# Mutating a nanobody against a bacterial response regulator domain

A glutamate sits between a methionine and a leucine on one helix of our target, a bacterial response regulatory domain-containing protein. That charged residue in oily company lies within the binding site, which also takes in a second helical stretch and a loop. The structures and outcomes here are all computed predictions, and none comes from an assay.

Target sequence: MDAVVFTKSRQEYGMLSGILADESPGMRVSQGSMDGHYHLEHKYDIVVVGVDGAQGMELVCAYRERFGDALVIWITDDPYFAGVAIRTHIFDFIVRPLAESRFRETVRKLMAGKTDSWQRMPACWRGMEIDCL

Starting nanobody: QVQLVESGGGLVQAGGTLKLSCAASGSIASLVLVAWYRQAPGKQRELVASIRRSGYIFYADSVKGRFTISKDNAENTLYLRMNSLKPEDTAVYYCKALYITYTELLSYWGQGTQVTVSS

Predicted structure:
């Protein structure tokens, strides 16, 4: 099982990749390129996008468009992207600040064979993006 | 390669309306998304609105209810109708197309069109 993590923070990469490794024995975790040329020839089972703003939204949309069965976890500082997350059918959508326990919960659900966690998003995200902060 | 050329910018009074156009040299029907961005002096470029291939539309919170994005696939043209313009909408507006090859995610940008909203 392969995972890729996109984040601009070395500290965040260490934390996210550490949780993935702890909860998923034998998982290979790679750091995604942040140079704006995202390579799409390799299908990752798990894609973690910890990139804020429109760049993160574009990457999420592109991966889901290219690899319709990839499990995408999207971490962003912008709760207004919740509508995009629902329409893209990602595995989970997390608004910063990121708690380690919140990401660990997501990974545990993923490893338990859950393939659709959007119904577990707060009800305010599934049609109402603004007041979930 | 896709070339994008914006037009329709200009000077307008607050409360006014402008319609921006972005002509593409190739098909926009199958792109991952097409979008308008803007950059005000001294600020980073920000997303204004986008349309996905599926037709799903996203608006930045600052423009919801005032701006309308649309596209015409037959004419390969993206539009932004801007109503109730405010001085804080003053920026260079850029058209963007997001394309996937088999191996890469590629972005194409227009040259930009200036919008100036006077108080």
């Amino acid at each position: 099982m392969d995972a890729v993590v996109f984040t601009k923070s070395r500290q965040e990469y260490g934390m996210l990749s550490g949780i993935l490794a702890d909860e998923s024995p034998g998982m290979r975790v790679s750091q995604g390129s942040m140079d704006g040329h995202y390579h799409l020839e390799h299908k990752y089972d798990i894609v973690v996008v910890g990139v804020d703003g429109a760049q993160g939204m574009e990457l999420v949309c592109a991966y889901r468009e290219r690899f319709g069965d990839a499990l995408v976890i999207w971490i962003t500082d912008d709760p207004y992207f919740a509508g995009v997350a629902i329409r893209t059918h990602i595995f989970d959508f997390i608004v910063r600040p990121l708690a380690e326990s919140r990401f660990r919960e997501t990974v545990r659900k993923l490893m338990a064979g859950k393939t659709d966690s959007w119904q577990r998003m707060p009800a305010c995200w599934r049609g109402m993006e603004i007041d979930c902060l | 390669q896709v070339q994008l050329v914006e037009s329709g910018g200009g000077l307008v009074q607050a409360g006014g309306t402008l319609k921006l156009s972005c002509a593409a040299s190739g098909s926009i029907a199958s792109l991952v998304l097409v979008a308008w961005y803007r950059q005000a002096p001294g600020k980073q470029r920000e997303l204004v609105a986008s349309i996905r291939r599926s037709g799903y539309i996203f608006y930045a919170d600052s423009v919801k209810g005032r701006f309308t994005i649309s596209k015409d696939n037959a004419e390969n043209t993206l539009y932004l109708r801007m109503n109730s313009l405010k001085p804080e909408d003053t920026a260079v507006y850029y058209c963007k197309a997001l394309y996937i090859t088999y191996t890469e995610l590629l972005s194409y940008w227009g040259q930009g069109t200036q919008v100036t909203v006077s108080s």

Numbering runs sequentially along each chain and follows no antibody scheme. The glutamate is the target's Glu58, which meets the nanobody's Tyr37 and Lys96. Each round mutates the current lead, the best design so far, and is judged against it.

Round 1. Tyr56 to Val changes a CDR2 residue that rests on the target's Val84 and Arg87 and hydrogen-bonds to the Val84 backbone. The mutation is predicted to stabilize the complex and is kept. Valine loses that bond but still touches Arg87, while the nanobody's Phe58 and Asp61 gain contacts with the target's Tyr80. A smaller side chain may let its neighbors settle closer.

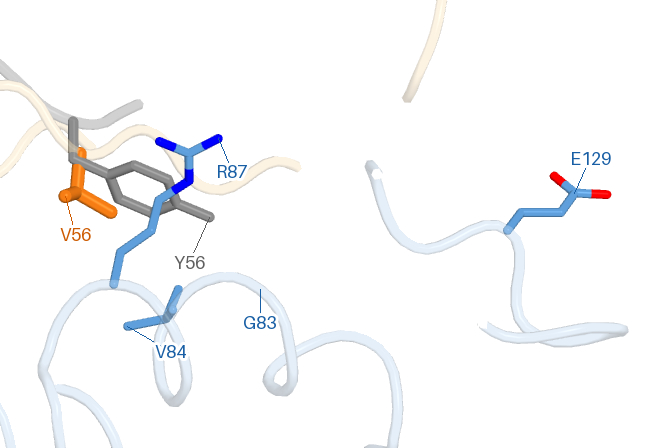
Tyr56 to Val near the target's Val84 and Arg87, with the old side chain gray, the new one orange and target residues blue. Here and below, any dashes link polar atoms that lie close in one sampled model; a bond that most other predictions lack is treated as absent in the text.

Round 2. Phe58 to Trp in CDR2 comes with Ile100 to Thr in CDR3. The phenylalanine lies against the target's Tyr80, Phe81 and Val84, and the isoleucine against Leu40, Ala62 and Arg66. The pair comes out far behind in the prediction, with no reliable binding arrangement. Extra bulk at one hydrophobic contact or added polarity at the other could be responsible.

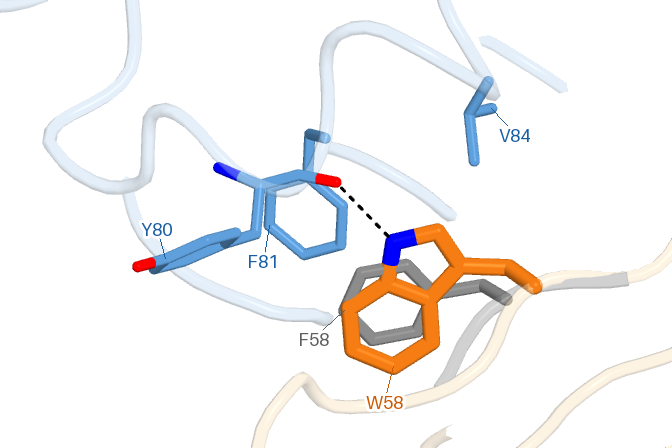
Phe58 to Trp beside the target's Tyr80, Phe81 and Val84.

Round 3. Leu105 to Arg replaces a CDR3 side chain nestled against the target's Tyr38 and Ala62. Predicted affinity is much lower, and the nanobody cannot be placed with confidence. A long, charged side chain probably fits poorly into this nonpolar spot.

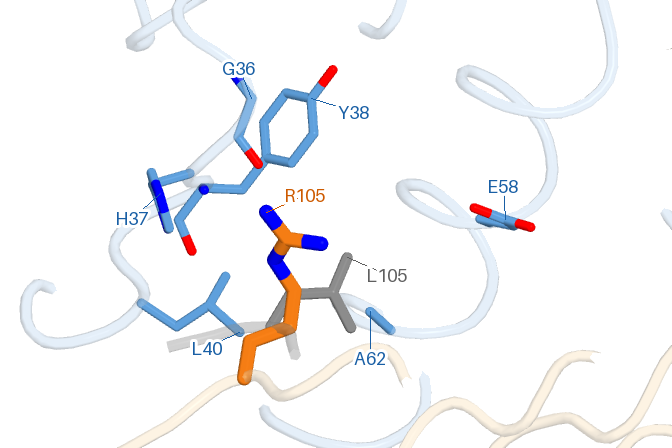
Leu105 to Arg, laid onto the earlier design's pose, near the target's Tyr38, Leu40 and Ala62.

Round 4. Arg52 to Gln alters a CDR2 residue that touches the target's Cys61, hydrogen-bonds to Thr88 and forms a salt bridge with Glu65. This is predicted to stabilize the complex greatly, and the variant becomes the current lead. Glutamine gives up the salt bridge but keeps the other two contacts. The target's Met57 now meets the nanobody's Leu47 and Phe58 in place of Leu33. A shorter, neutral side chain seems to allow better packing while preserving the hydrogen bond.

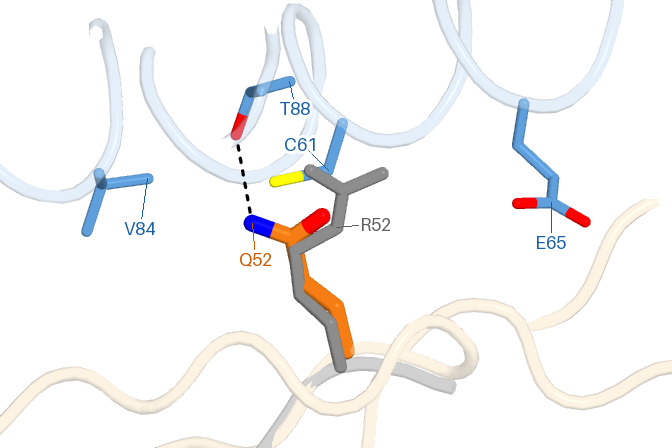
Arg52 to Gln among the target's Cys61, Glu65, Val84 and Thr88.

Round 5. Ile57 to Val trims a CDR2 residue that only grazes the target's Val84 and Arg87. The prediction is essentially unchanged, so isoleucine stays. Valine grazes the same residues plus Glu129. Elsewhere the nanobody's Val32 gains a contact and Phe58 loses one. Side chain 57 is probably too peripheral for one methyl group to matter.

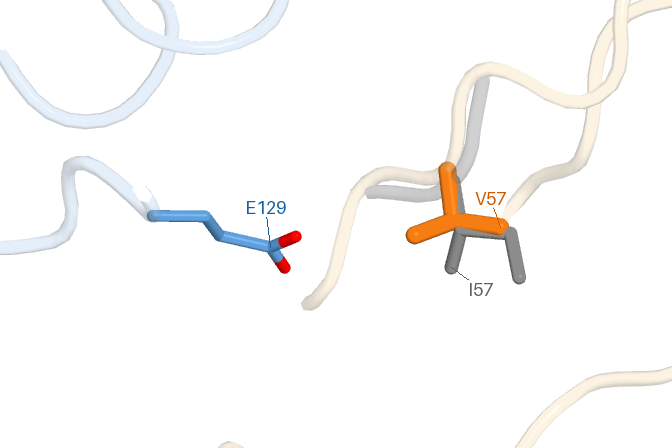
Ile57 to Val near the target's Glu129.

Round 6. Tyr102 to Arg and Leu105 to Asp put two charges into CDR3. The tyrosine leans on the target's Arg66 and bonds to it through its backbone, while the leucine contacts Tyr38 and Ala62. Together they are predicted to destabilize the complex severely. The new arginine sits near the like charge of Arg66. The aspartate touches His37 and hydrogen-bonds to the Tyr38 backbone, but leaves Ala62. Repulsion, lost hydrophobic packing or both could explain the drop.

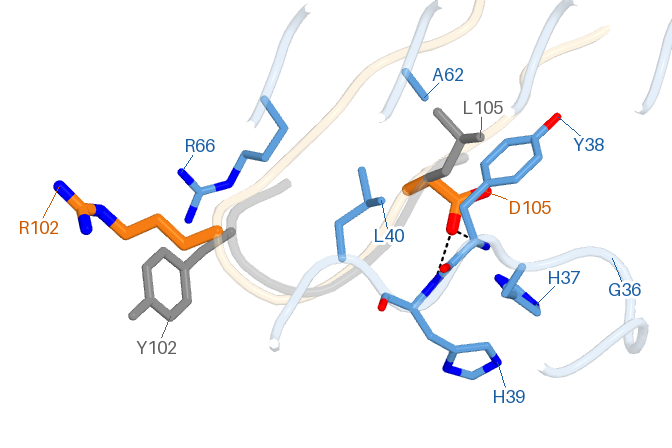
Leu105 to Asp and Tyr102 to Arg with the target's Tyr38, Ala62 and Arg66.

Round 7. Tyr102 to Arg is now paired with Thr103 to Ala. The tyrosine contacts the target's Arg66, and the CDR3 threonine makes a backbone-to-backbone hydrogen bond with Leu40. Predicted affinity holds level, and neither mutation is adopted. Arginine keeps the backbone bond to Arg66, while alanine only brushes the target's loop. Since arginine is tolerated here, Asp105 looks the likelier culprit in round 6.

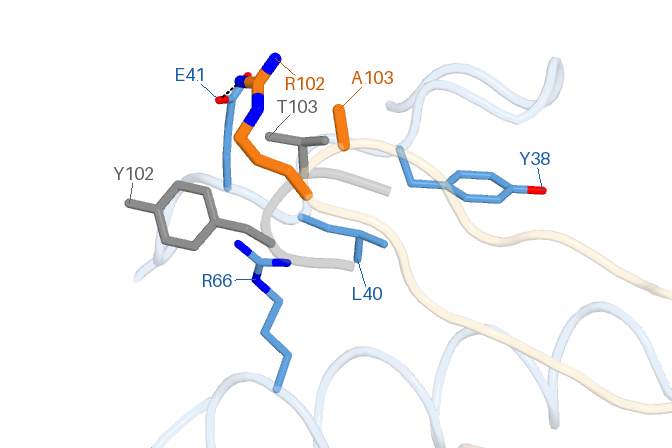
Tyr102 to Arg and Thr103 to Ala beside the target's Leu40, Glu41 and Arg66.

Round 8. Phe58 to Met and Tyr102 to Phe change the residue covering the target's Met57, Tyr80, Phe81 and Val84, and the one leaning on Arg66. This variant comes out behind in the prediction. Methionine reaches only Phe81 and Val84, and Phe102 retains just the backbone bond to Arg66. Reduced coverage of the hydrophobic patch is a plausible cause, though neither mutation is tested alone.

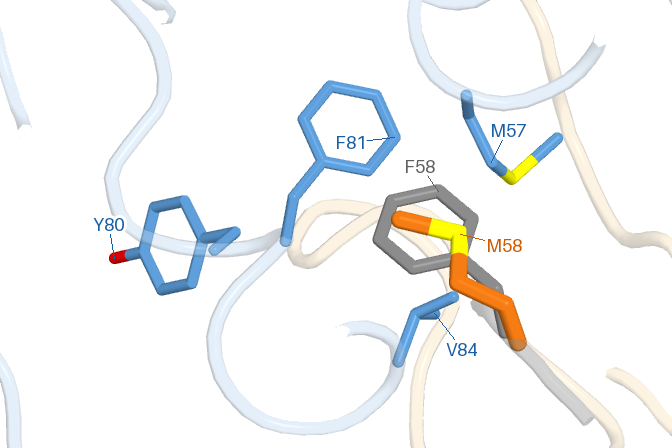
Phe58 to Met against the target's Met57, Tyr80, Phe81 and Val84.

Round 9. Val56 to Phe enlarges a side chain that now touches the target's Val84 and Arg87. Predicted affinity is far lower. The ring adds a contact with Gly83, but the nanobody's Gln52 loses its bond to Thr88, and Leu47 and Phe58 come off the target's Met57. With valine ahead of both tyrosine and phenylalanine, a ring here probably keeps the surrounding residues from seating well.

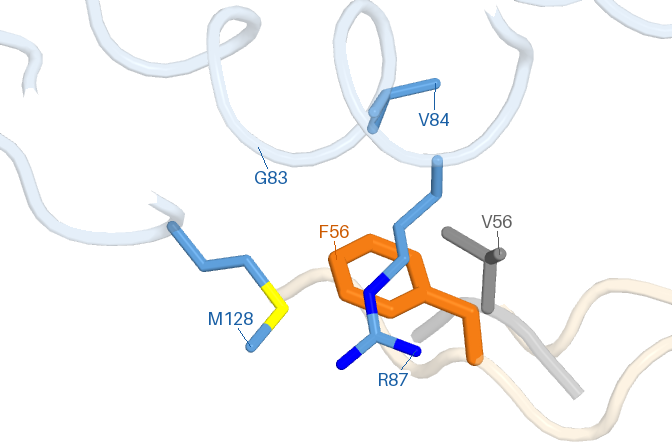
Val56 to Phe near the target's Gly83, Val84 and Arg87.

Round 10. Leu98 to His and Glu104 to Leu both fall in CDR3. The leucine rests on the target's Glu58, and the glutamate skims His37 and Leu40. The prediction puts this pair well behind. Histidine hydrogen-bonds to Glu58 and Leu104 touches His39, yet the nanobody's Val32 loses the target's Cys61 and Tyr102 stops packing on Arg66. The new contacts may come at the expense of the overall fit, but the cost cannot be assigned to either mutation.

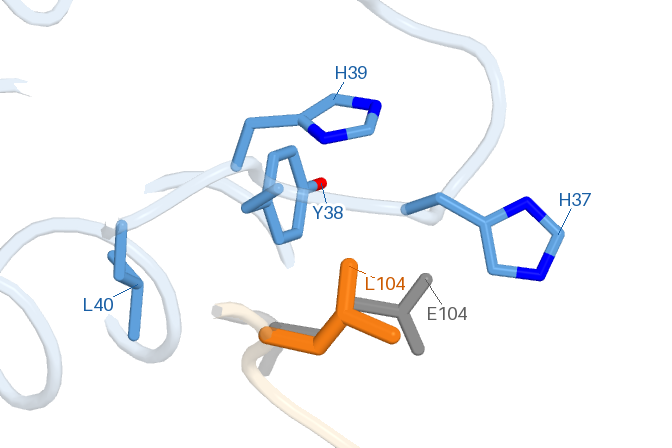
Glu104 to Leu beside the target's loop from His37 to Leu40.

Round 11. Leu106 to Ile reshapes a CDR3 residue in faint contact with the target's His37. The complex is predicted to be about as stable as before, and the current lead stands. Isoleucine finds no lasting partner, suggesting that this position lies at the margin of the interface.

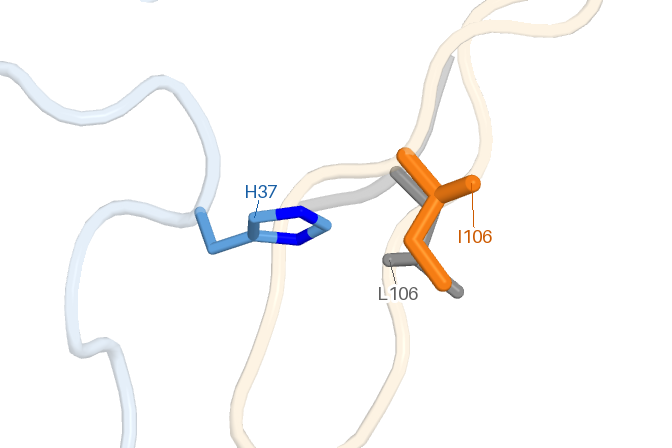
Leu106 to Ile near the target's His37.

Round 12. Val32 to Pro changes a CDR1 residue lying against the target's Cys61 and Glu65. The two designs tie in the prediction, so valine remains. Proline keeps the Glu65 contact, and the nanobody's Leu33 takes over at Cys61, which may make up for the loss.

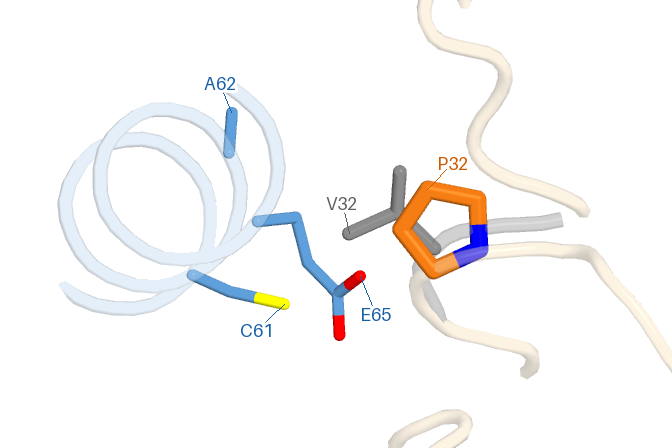
Val32 to Pro with the target's Cys61, Ala62 and Glu65.

Round 13. Lys96 to Tyr swaps out the CDR3 residue that forms a salt bridge with the target's Glu58. The mutation is predicted to destabilize the complex. Tyrosine both touches the glutamate and hydrogen-bonds to it, but a neutral hydroxyl is probably a poor substitute for a positive charge beside this carboxylate.

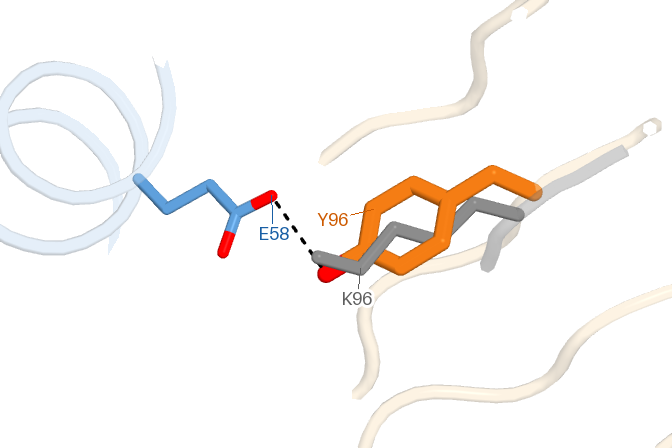
Lys96 to Tyr facing the target's Glu58.

Round 14. Gln52 to Ile arrives with Tyr102 to Ile. The glutamine contacts the target's Cys61 and Thr88, and the tyrosine Arg66. Predicted affinity is lower. Ile52 still touches Cys61 but cannot hydrogen-bond to Thr88, Ile102 trades Arg66 for a backbone bond with Glu41, and the nanobody's Phe58 slips off the target's Met57. The missing Thr88 bond may matter, though the paired mutation leaves that uncertain.

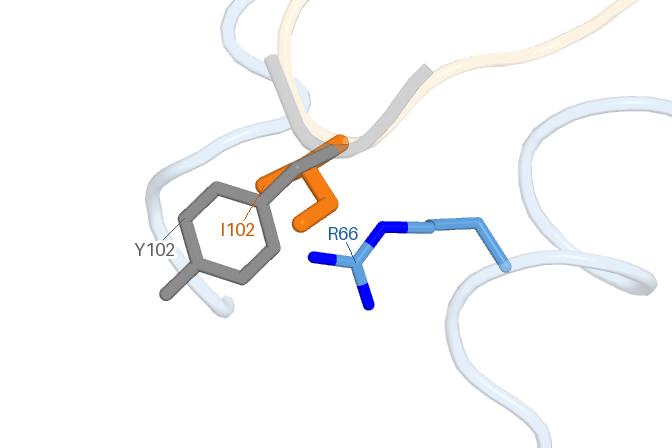
Tyr102 to Ile near the target's Arg66.

Round 15. Phe58 to Glu and Thr103 to Ser alter the nanobody's ring on the target's Met57, Tyr80, Phe81 and Val84, and its backbone link to Leu40. The variant falls far behind in the prediction, and no dependable pose emerges. Burying a carboxylate against hydrophobic residues is the likelier problem, especially as position 103 accepted alanine in round 7.

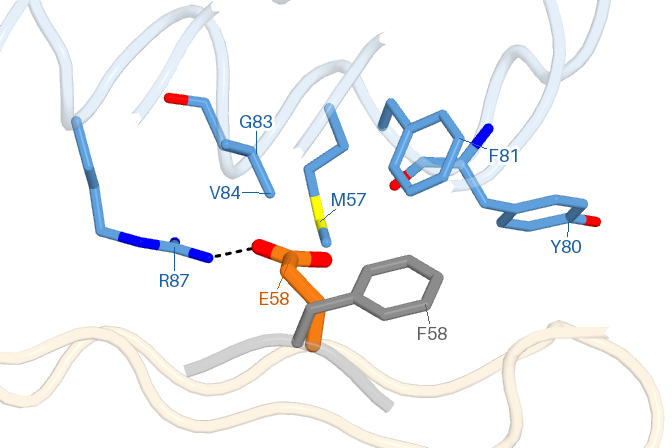
The nanobody's Phe58 to Glu among the target's Met57, Tyr80, Phe81 and Val84.

Round 16. Leu98 to Asn and Thr101 to Gln change CDR3 residues that respectively lie on the target's Glu58 and just reach Arg66. Predicted affinity is higher, and both mutations join the current lead. Asparagine stays on Glu58, while glutamine has no steady contact. The nanobody's Val32, Leu33 and Leu47 pick up the target's Ala62, Glu58 and Phe81, respectively, although Tyr102 no longer packs on Arg66. A compact amide may suit the glutamate better than leucine or the larger histidine, but the gain belongs to the pair.

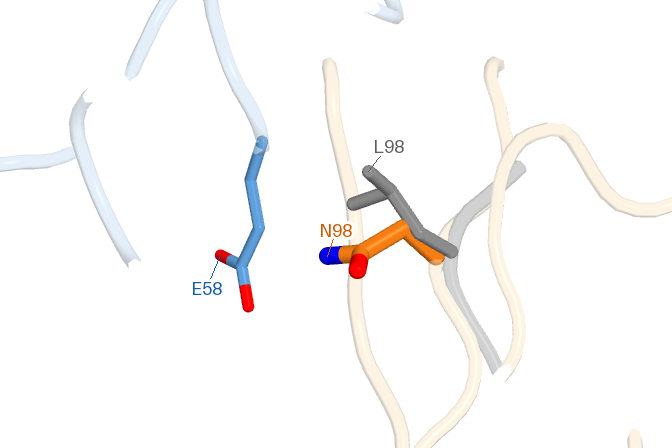
Leu98 to Asn beside the target's Glu58.

Round 17. Leu105 to Arg is tried on the updated lead, where the leucine touches the target's Tyr38 and Ala62 and pairs with the Tyr38 backbone. It is predicted to destabilize the complex heavily, again leaving no credible pose. The same result in two backgrounds suggests that this spot needs a nonpolar side chain of about leucine's size.

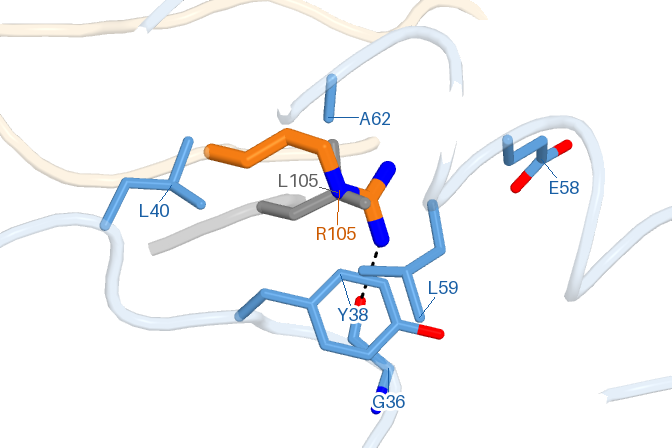
Leu105 to Arg near the target's Tyr38, Leu40, Glu58 and Ala62.

The best design overall comes from round 16 and carries Arg52 to Gln, Tyr56 to Val, Leu98 to Asn and Thr101 to Gln. It comes out far ahead of the start in the prediction, with a confidently modelled interface.

Final nanobody: QVQLVESGGGLVQAGGTLKLSCAASGSIASLVLVAWYRQAPGKQRELVASIQRSGVIFYADSVKGRFTISKDNAENTLYLRMNSLKPEDTAVYYCKANYIQYTELLSYWGQGTQVTVSS

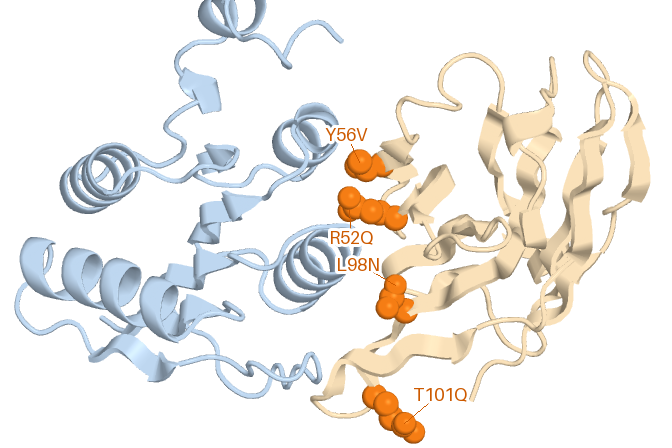
The whole final complex, with the target pale blue, the nanobody pale orange and side chains that differ from the start as orange spheres.

For this target, the predictions favor two hydrophobic anchors on the nanobody. Phe58, helped by Leu47, covers the target's patch of Met57, Tyr80, Phe81 and Val84. Leu105 sits against the target's Tyr38 and Ala62, and backbone bonds from positions 103 and 105 fasten CDR3 to the target's loop. Every variant that replaces either anchor falls behind, although position 58 is only ever changed alongside another residue.

Around the target's Glu58, the predictions favor a positive Lys96, accompanied by a hydrogen bond from Tyr37 and by Asn98, whose benefit is seen only together with Gln101. In CDR2 they favor a small valine at 56 and a neutral glutamine at 52 that can bond to the target's Thr88, while Arg53 pairs with Glu65. Nanobody positions 32, 57 and 106 tolerate the swaps tried, as do 102 and 103 in one combination. The changes to avoid are a charge at either anchor, an aromatic ring at 56 and the loss of the positive charge at 96.